A protein surface that mixes aromatic rings with acidic and basic side chains poses a chemical problem. Covering it displaces water, which is favourable for greasy groups but costly for charges left without a partner. Our example is a DUF2344 domain-containing protein from the TACK group, approached with a 90-residue minibinder.

Target sequence: MLGFYENFPTNIHRIAAFTTSLSTKRLQRRIISVLHDVNCREFRFEEIACPTVPECTVIFEAGLAEAESFNYIDEEETRRVFTALRKTPFQTMDFFWAVRYYKGTEENRIPLKFDYYMLRVIFERNILEIQVFHERGPRYIFPEDIITFFVNEINKTSSRKTLKAV

Starting binder: HIYSVTVAQEDLEVLEAAAERFEAAARSGDADDQTRIAARGFRALVDALERSDGETAVVELDEDEVDVLIYYKYSGSDRDMKRALARALQ

A model of the two together, with the target as the first chain:
Amino acid sequence: MLGFYENFPTNIHRIAAFTTSLSTKRLQRRIISVLHDVNCREFRFEEIACPTVPECTVIFEAGLAEAESFNYIDEEETRRVFTALRKTPFQTMDFFWAVRYYKGTEENRIPLKFDYYMLRVIFERNILEIQVFHERGPRYIFPEDIITFFVNEINKTSSRKTLKAV
Amino acid sequence: HIYSVTVAQEDLEVLEAAAERFEAAARSGDADDQTRIAARGFRALVDALERSDGETAVVELDEDEVDVLIYYKYSGSDRDMKRALARALQ
């Protein structure tokens, strides 16, 4: 089932809830578009959170769950998800985020270990809940900062806040 | 640090195909470290299965091999490979 990871962990490291003025389908399209854009960019660590690693570039590789695995959110997957959304909204959207880190300058950067996160986004009426589990890695980005970054990227797409903390 | 992984004989063909694919990619002059570590990790799984007469084999992997195999468990385009890794890596 697209959007649902069958083996999502039960011990969640961080949970936060938000209200939204968007319909569920519009919000889900927004989330997929945001993650596709995030997958296409490099970030300085300070764009995400207070740096735990100085002089660090961060790259995200986010995928949407389908049954026992995740599909990387590229242009083709984005279109596939949008086609599915025309029929019915998802009840949940589960994501896998691989996070790569590079320390140093653009010309002389050194790769560090990856962080792996799983996110479950739950939709009920005008409430969105984000759950984060840190699967593996050095945890250079705290789970609460993963949520904050995700929400900030979503809110940048509109002049009014799409998501407001509960 | 050393990790013990249990791999199933039913996955031998899929894991061997993955090992061969990554080994071929690793022979490229511009292959990155992740590709080389993937090749080592998959080959270790296959070698353990080929030496075993049982339905499963236990193999010891270093932390880098486990990290890279976990990446491919969750990501990538090869569904059969991801399924095999999900069985081995929990």

Every structure and outcome here is computed rather than measured, resting on a model's assessment of the interface. Each round mutates the best binder so far, the incumbent. At first that is the starting design, which the model cannot place reliably on the target.

Problem 1. The binder's Tyr71, in helix 3, has no contacts we can trust. Does Y71Q leave predicted binding unchanged?

Solution. No, predicted binding goes down. Losing an aromatic ring may matter, but the mutant has no reliable pose to support that inference.

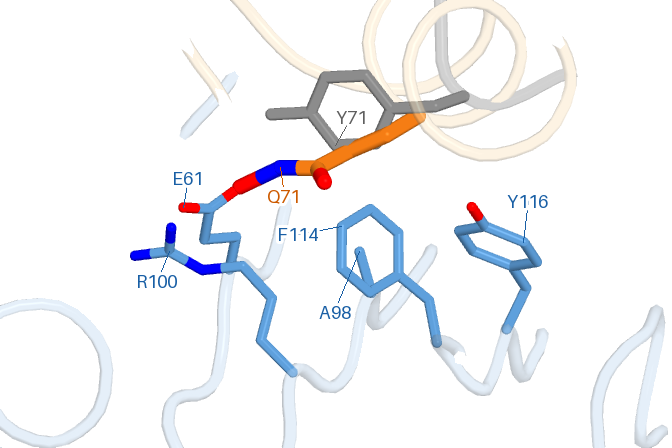
Y71Q near the target's Glu61, Ala98 and Tyr116, with the old side chain gray, the new one orange and target residues blue. The close-ups each come from a single predicted structure, whose polar contacts are dashed; a bond that most other predictions lack is treated as absent in the text.

Problem 2. The binder's Glu63, also in helix 3, has no established partner. What verdict would you give the charge reversal E63K?

Solution. Unfavourable; computed binding falls. Placement remains uncertain, so no particular contact can be blamed.

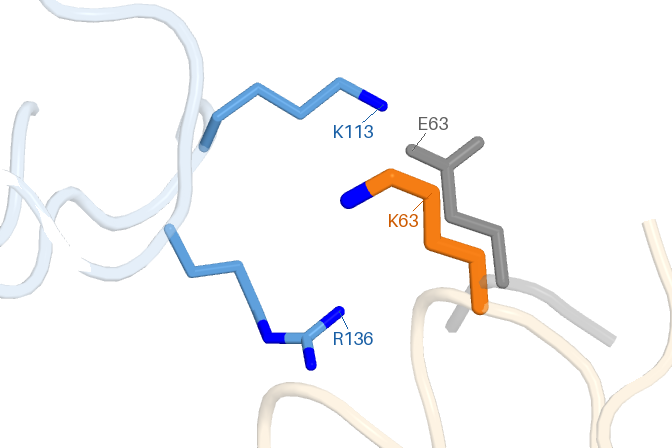
E63K with the target's Lys113 and Arg136.

Problem 3. Contacts are likewise unknown for the binder's Asp67 in helix 3. Indicate whether D67E raises, lowers or preserves predicted binding.

Solution. It lowers it. Glutamate keeps the charge and adds a methylene, but without a settled pose the cause stays open.

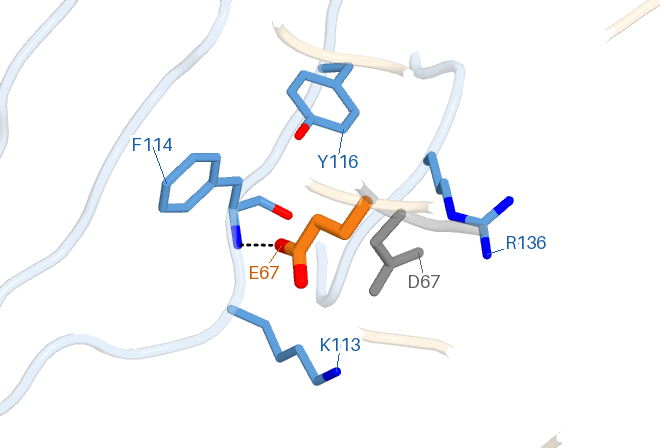
D67E with the target's Lys113, Tyr116 and Arg136.

Problem 4. The binder's Tyr3, in strand 1, is as unplaced as its Asp67. True or false: Y3F/D67Q would favor binding in the model.

Solution. False; the pair is predicted to disfavor it. The pose is still unresolved, and the two mutations' effects cannot be separated.

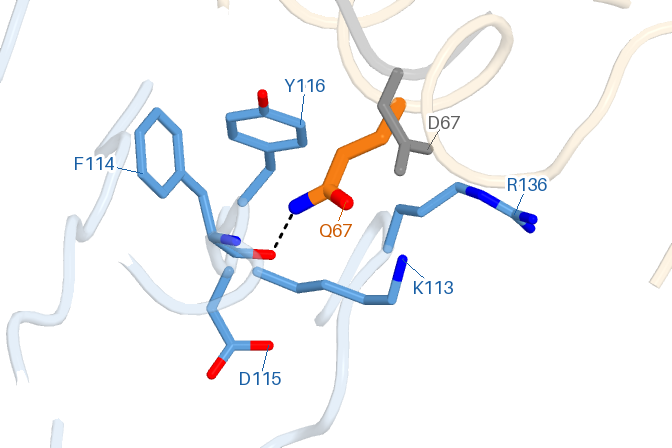
D67Q with the target's Lys113, Tyr116 and Arg136.

Problem 5. Suppose you are considering D67N, which removes the charge of the binder's still unplaced Asp67 but keeps its size. Is predicted binding better or worse than the incumbent's?

Solution. Worse, again with no dependable pose. The starting design remains the incumbent.

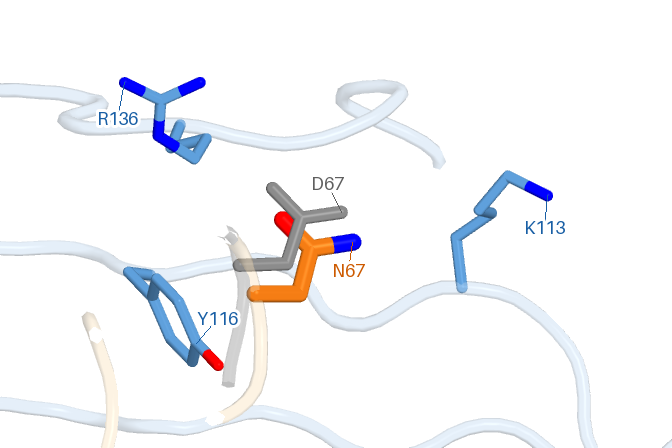
D67N with the target's Lys113, Tyr116 and Arg136.

Problem 6. The binder's Ser75 is a small polar residue in helix 3 with no known contacts. Is predicted binding preserved, improved or reduced following S75L?

Solution. Greatly improved. A credible pose appears, with the new leucine resting against the target's Glu61 and Phe96. A larger nonpolar side chain probably anchors the helix on these strands as serine could not. S75L is carried forward.

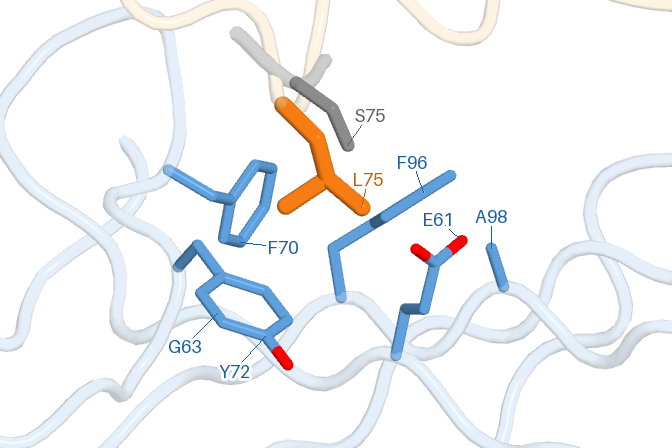
S75L among the target's Glu61, Phe70, Tyr72 and Phe96.

Problem 7. In the incumbent, the binder's Glu63 and Asp64 both form salt bridges with the target's Lys113. Does E63L/D64E leave predicted binding unchanged?

Solution. No, it drops sharply, and the pose shifts. The binder's Leu63 lies against the target's Pro111, Leu112 and Lys113, while its Glu64 finds no lasting partner. Losing both salt bridges is a plausible cause, though neither mutation is tested alone.

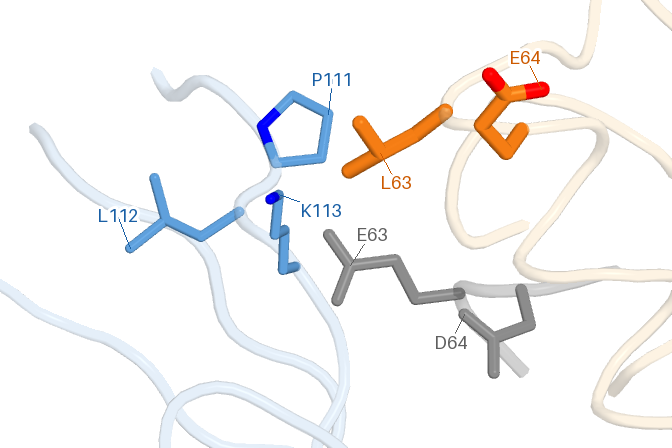
E63L/D64E by the target's Pro111, Leu112 and Lys113, with the old binder laid onto the new pose.

Problem 8. The binder's Lys82, in helix 4, touches the target's Ser69 and hydrogen-bonds to both that residue and the backbone of Phe70. What verdict would you give K82A?

Solution. Neutral; computed binding is about flat. Alanine gives up those contacts, but the binder's Arg83 gains a salt bridge with the target's Glu68, which may compensate. The incumbent keeps its lysine.

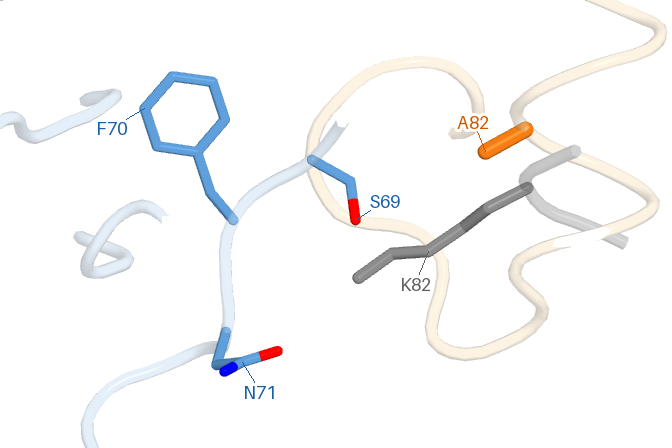
K82A with the target's Ser69, Phe70 and Asn71.

Problem 9. The binder's Gln34, in helix 2, hydrogen-bonds to the target's Arg100. Indicate whether Q34R raises, lowers or preserves predicted binding.

Solution. It raises it. The new arginine forms a salt bridge with the target's Glu61 and lies against its Arg100 and Phe114. The binder's Asp32 also pairs with the target's Arg100, so the surrounding acids probably offset the repulsion between the two arginines. Q34R joins the incumbent.

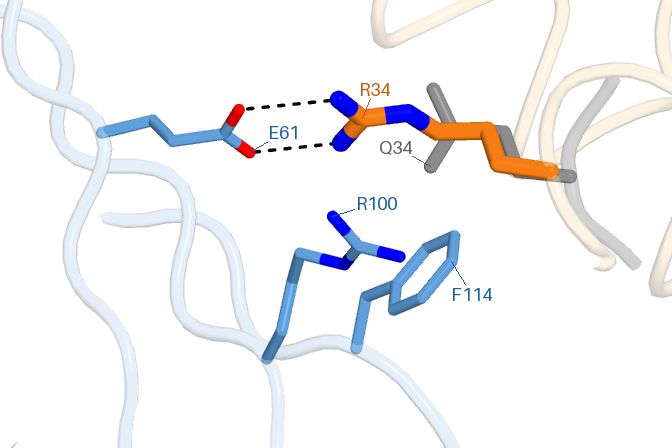
Q34R with the target's Glu61, Arg100 and Phe114.

Problem 10. The binder's Val68, in helix 3, sits against the target's Phe114. True or false: V68P would favor binding in the model.

Solution. False; predicted binding weakens. Proline leaves that ring and only grazes the target's Tyr116, and the binder's Glu63 loses its salt bridge to the target's Lys113. Lacking a backbone amide hydrogen, proline may distort the helix that carries both contacts.

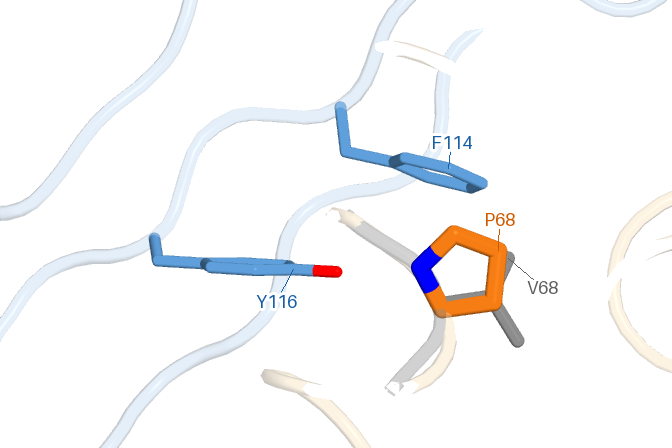
V68P with the target's Phe114 and Tyr116.

Problem 11. The binder's Asp67 now has a salt bridge with the target's Arg136 and a backbone hydrogen bond to its Tyr116. Would D67E, on this incumbent, be expected to bind better or worse?

Solution. Worse in the prediction. The hydrogen bond survives, but the salt bridge does not. Together with the earlier glutamate, asparagine and glutamine variants, this suggests that both the length and the charge of aspartate matter.

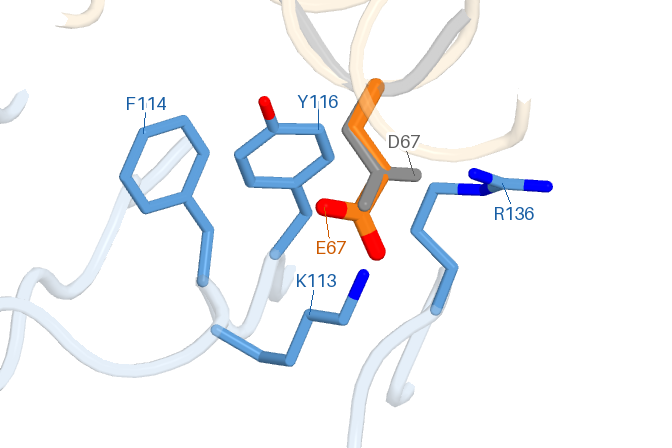
D67E with the target's Phe114, Tyr116 and Arg136.

Problem 12. The binder's Lys73, in helix 3, only brushes the target's Ser69. Is predicted binding preserved, improved or reduced following K73I?

Solution. Reduced. Isoleucine makes the same faint contact. Elsewhere, the binder's Asp33 gains a hydrogen bond to the target's Tyr102, while its Lys82 loses packing against the target's Ser69 and the bond to the Phe70 backbone. Since round 8 tolerates losing those contacts, they do not clearly explain the decline.

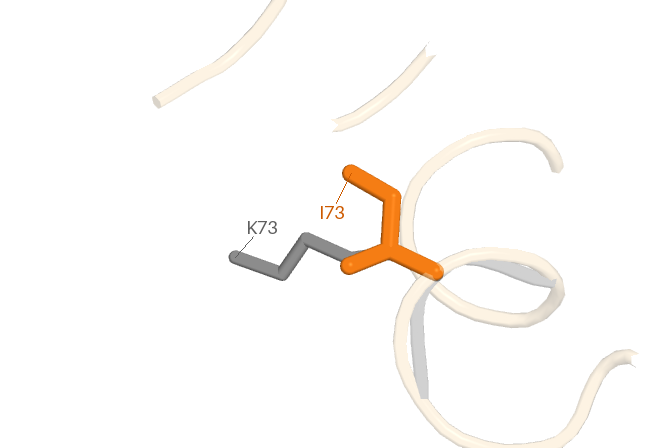
K73I, with no target residue near enough to be drawn.

Problem 13. The binder's Arg34 pairs with the target's Glu61 and leans on its Arg100 and Phe114. Does R34G leave predicted binding unchanged?

Solution. No, it falls steeply. Glycine holds none of these contacts, and a new salt bridge from the binder's Asp67 to the target's Lys113 does not make up for them. With round 9, this suggests that reach and positive charge are useful here, although glycine may also loosen helix 2.

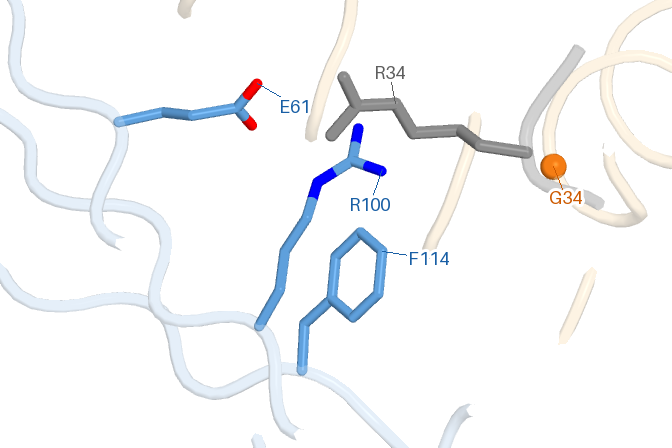
R34G with the target's Glu61, Arg100 and Phe114.

Problem 14. The binder's Tyr3 makes no persistent contact with the target. What verdict would you give Y3K?

Solution. Neutral; predicted binding hardly moves. The lysine comes near the target's Arg136, but the like charges seem to cost little, perhaps because water screens them. The incumbent stays.

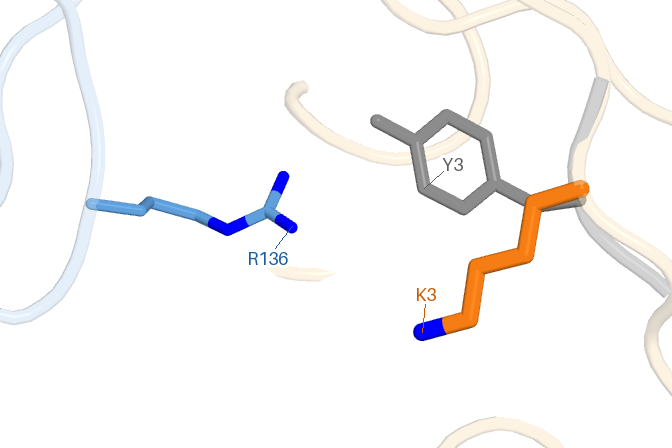
Y3K with the target's Arg136.

Problem 15. The binder's Tyr71 hydrogen-bonds to the target's Glu61 and packs against its Glu61 and Ala98. The binder's Ala86, in helix 4, has no regular contact. Indicate whether Y71F/A86R raises, lowers or preserves predicted binding.

Solution. The pair raises it and is kept. Phenylalanine gives up the hydrogen bond, retains the packing and also reaches the target's Tyr116. The new arginine forms a salt bridge with the target's Glu68, and the binder's Leu75 gains contact with the target's Tyr72. Better packing, the added charge pair or both could be responsible.

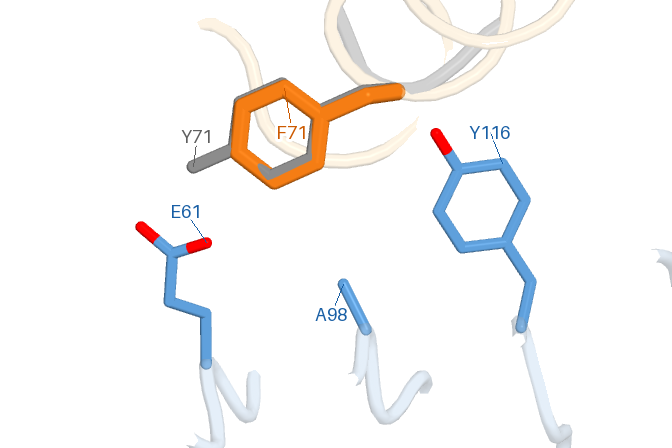
Y71F with the target's Glu61, Ala98 and Tyr116.

This design, carrying Q34R/Y71F/S75L/A86R, is the best overall. It has a confidently modelled interface and far better predicted binding than the start.

Final binder: HIYSVTVAQEDLEVLEAAAERFEAAARSGDADDRTRIAARGFRALVDALERSDGETAVVELDEDEVDVLIFYKYLGSDRDMKRALRRALQ

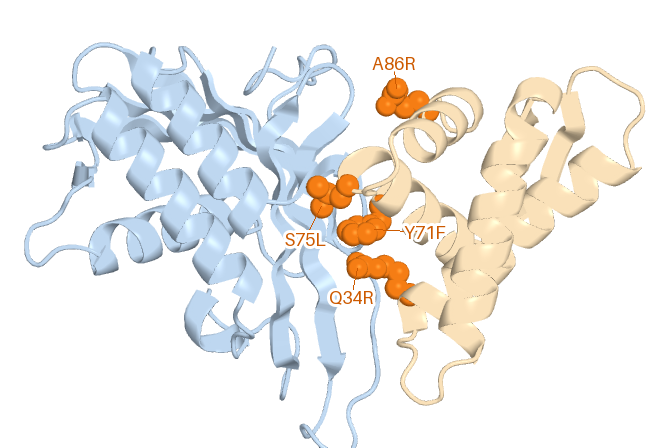
The final complex, with the target pale blue, the binder pale orange and side chains that differ from the start as orange spheres.

The predictions favor a binder that lays nonpolar side chains from helix 3 across the target's strands. The clearest case is leucine at binder position 75, against the target's Glu61, Phe70, Tyr72 and Phe96. An aromatic ring suits position 71, over the target's Ala98 and Tyr116, and valine suits position 68, against its Phe114. The binder's Ile70 and Tyr74, never varied, extend this surface to the target's Arg136, Met118 and Glu135.

Around that core, the predictions favor matched charges: arginine at binder position 34 for the target's Glu61, aspartate at 67 for its Arg136, and acids at 63 and 64 for its Lys113. The binder's Asp32 and Asp33 pair with the target's Arg100, and its Arg86 with the target's Glu68, though their separate contributions are untested. Binder positions 3 and 82 tolerate the substitutions tried alone there. The predictions argue against proline at 68, glycine at 34, glutamine at 71, isoleucine at 73, removing the acid at 63, and lengthening or neutralizing the aspartate at 67.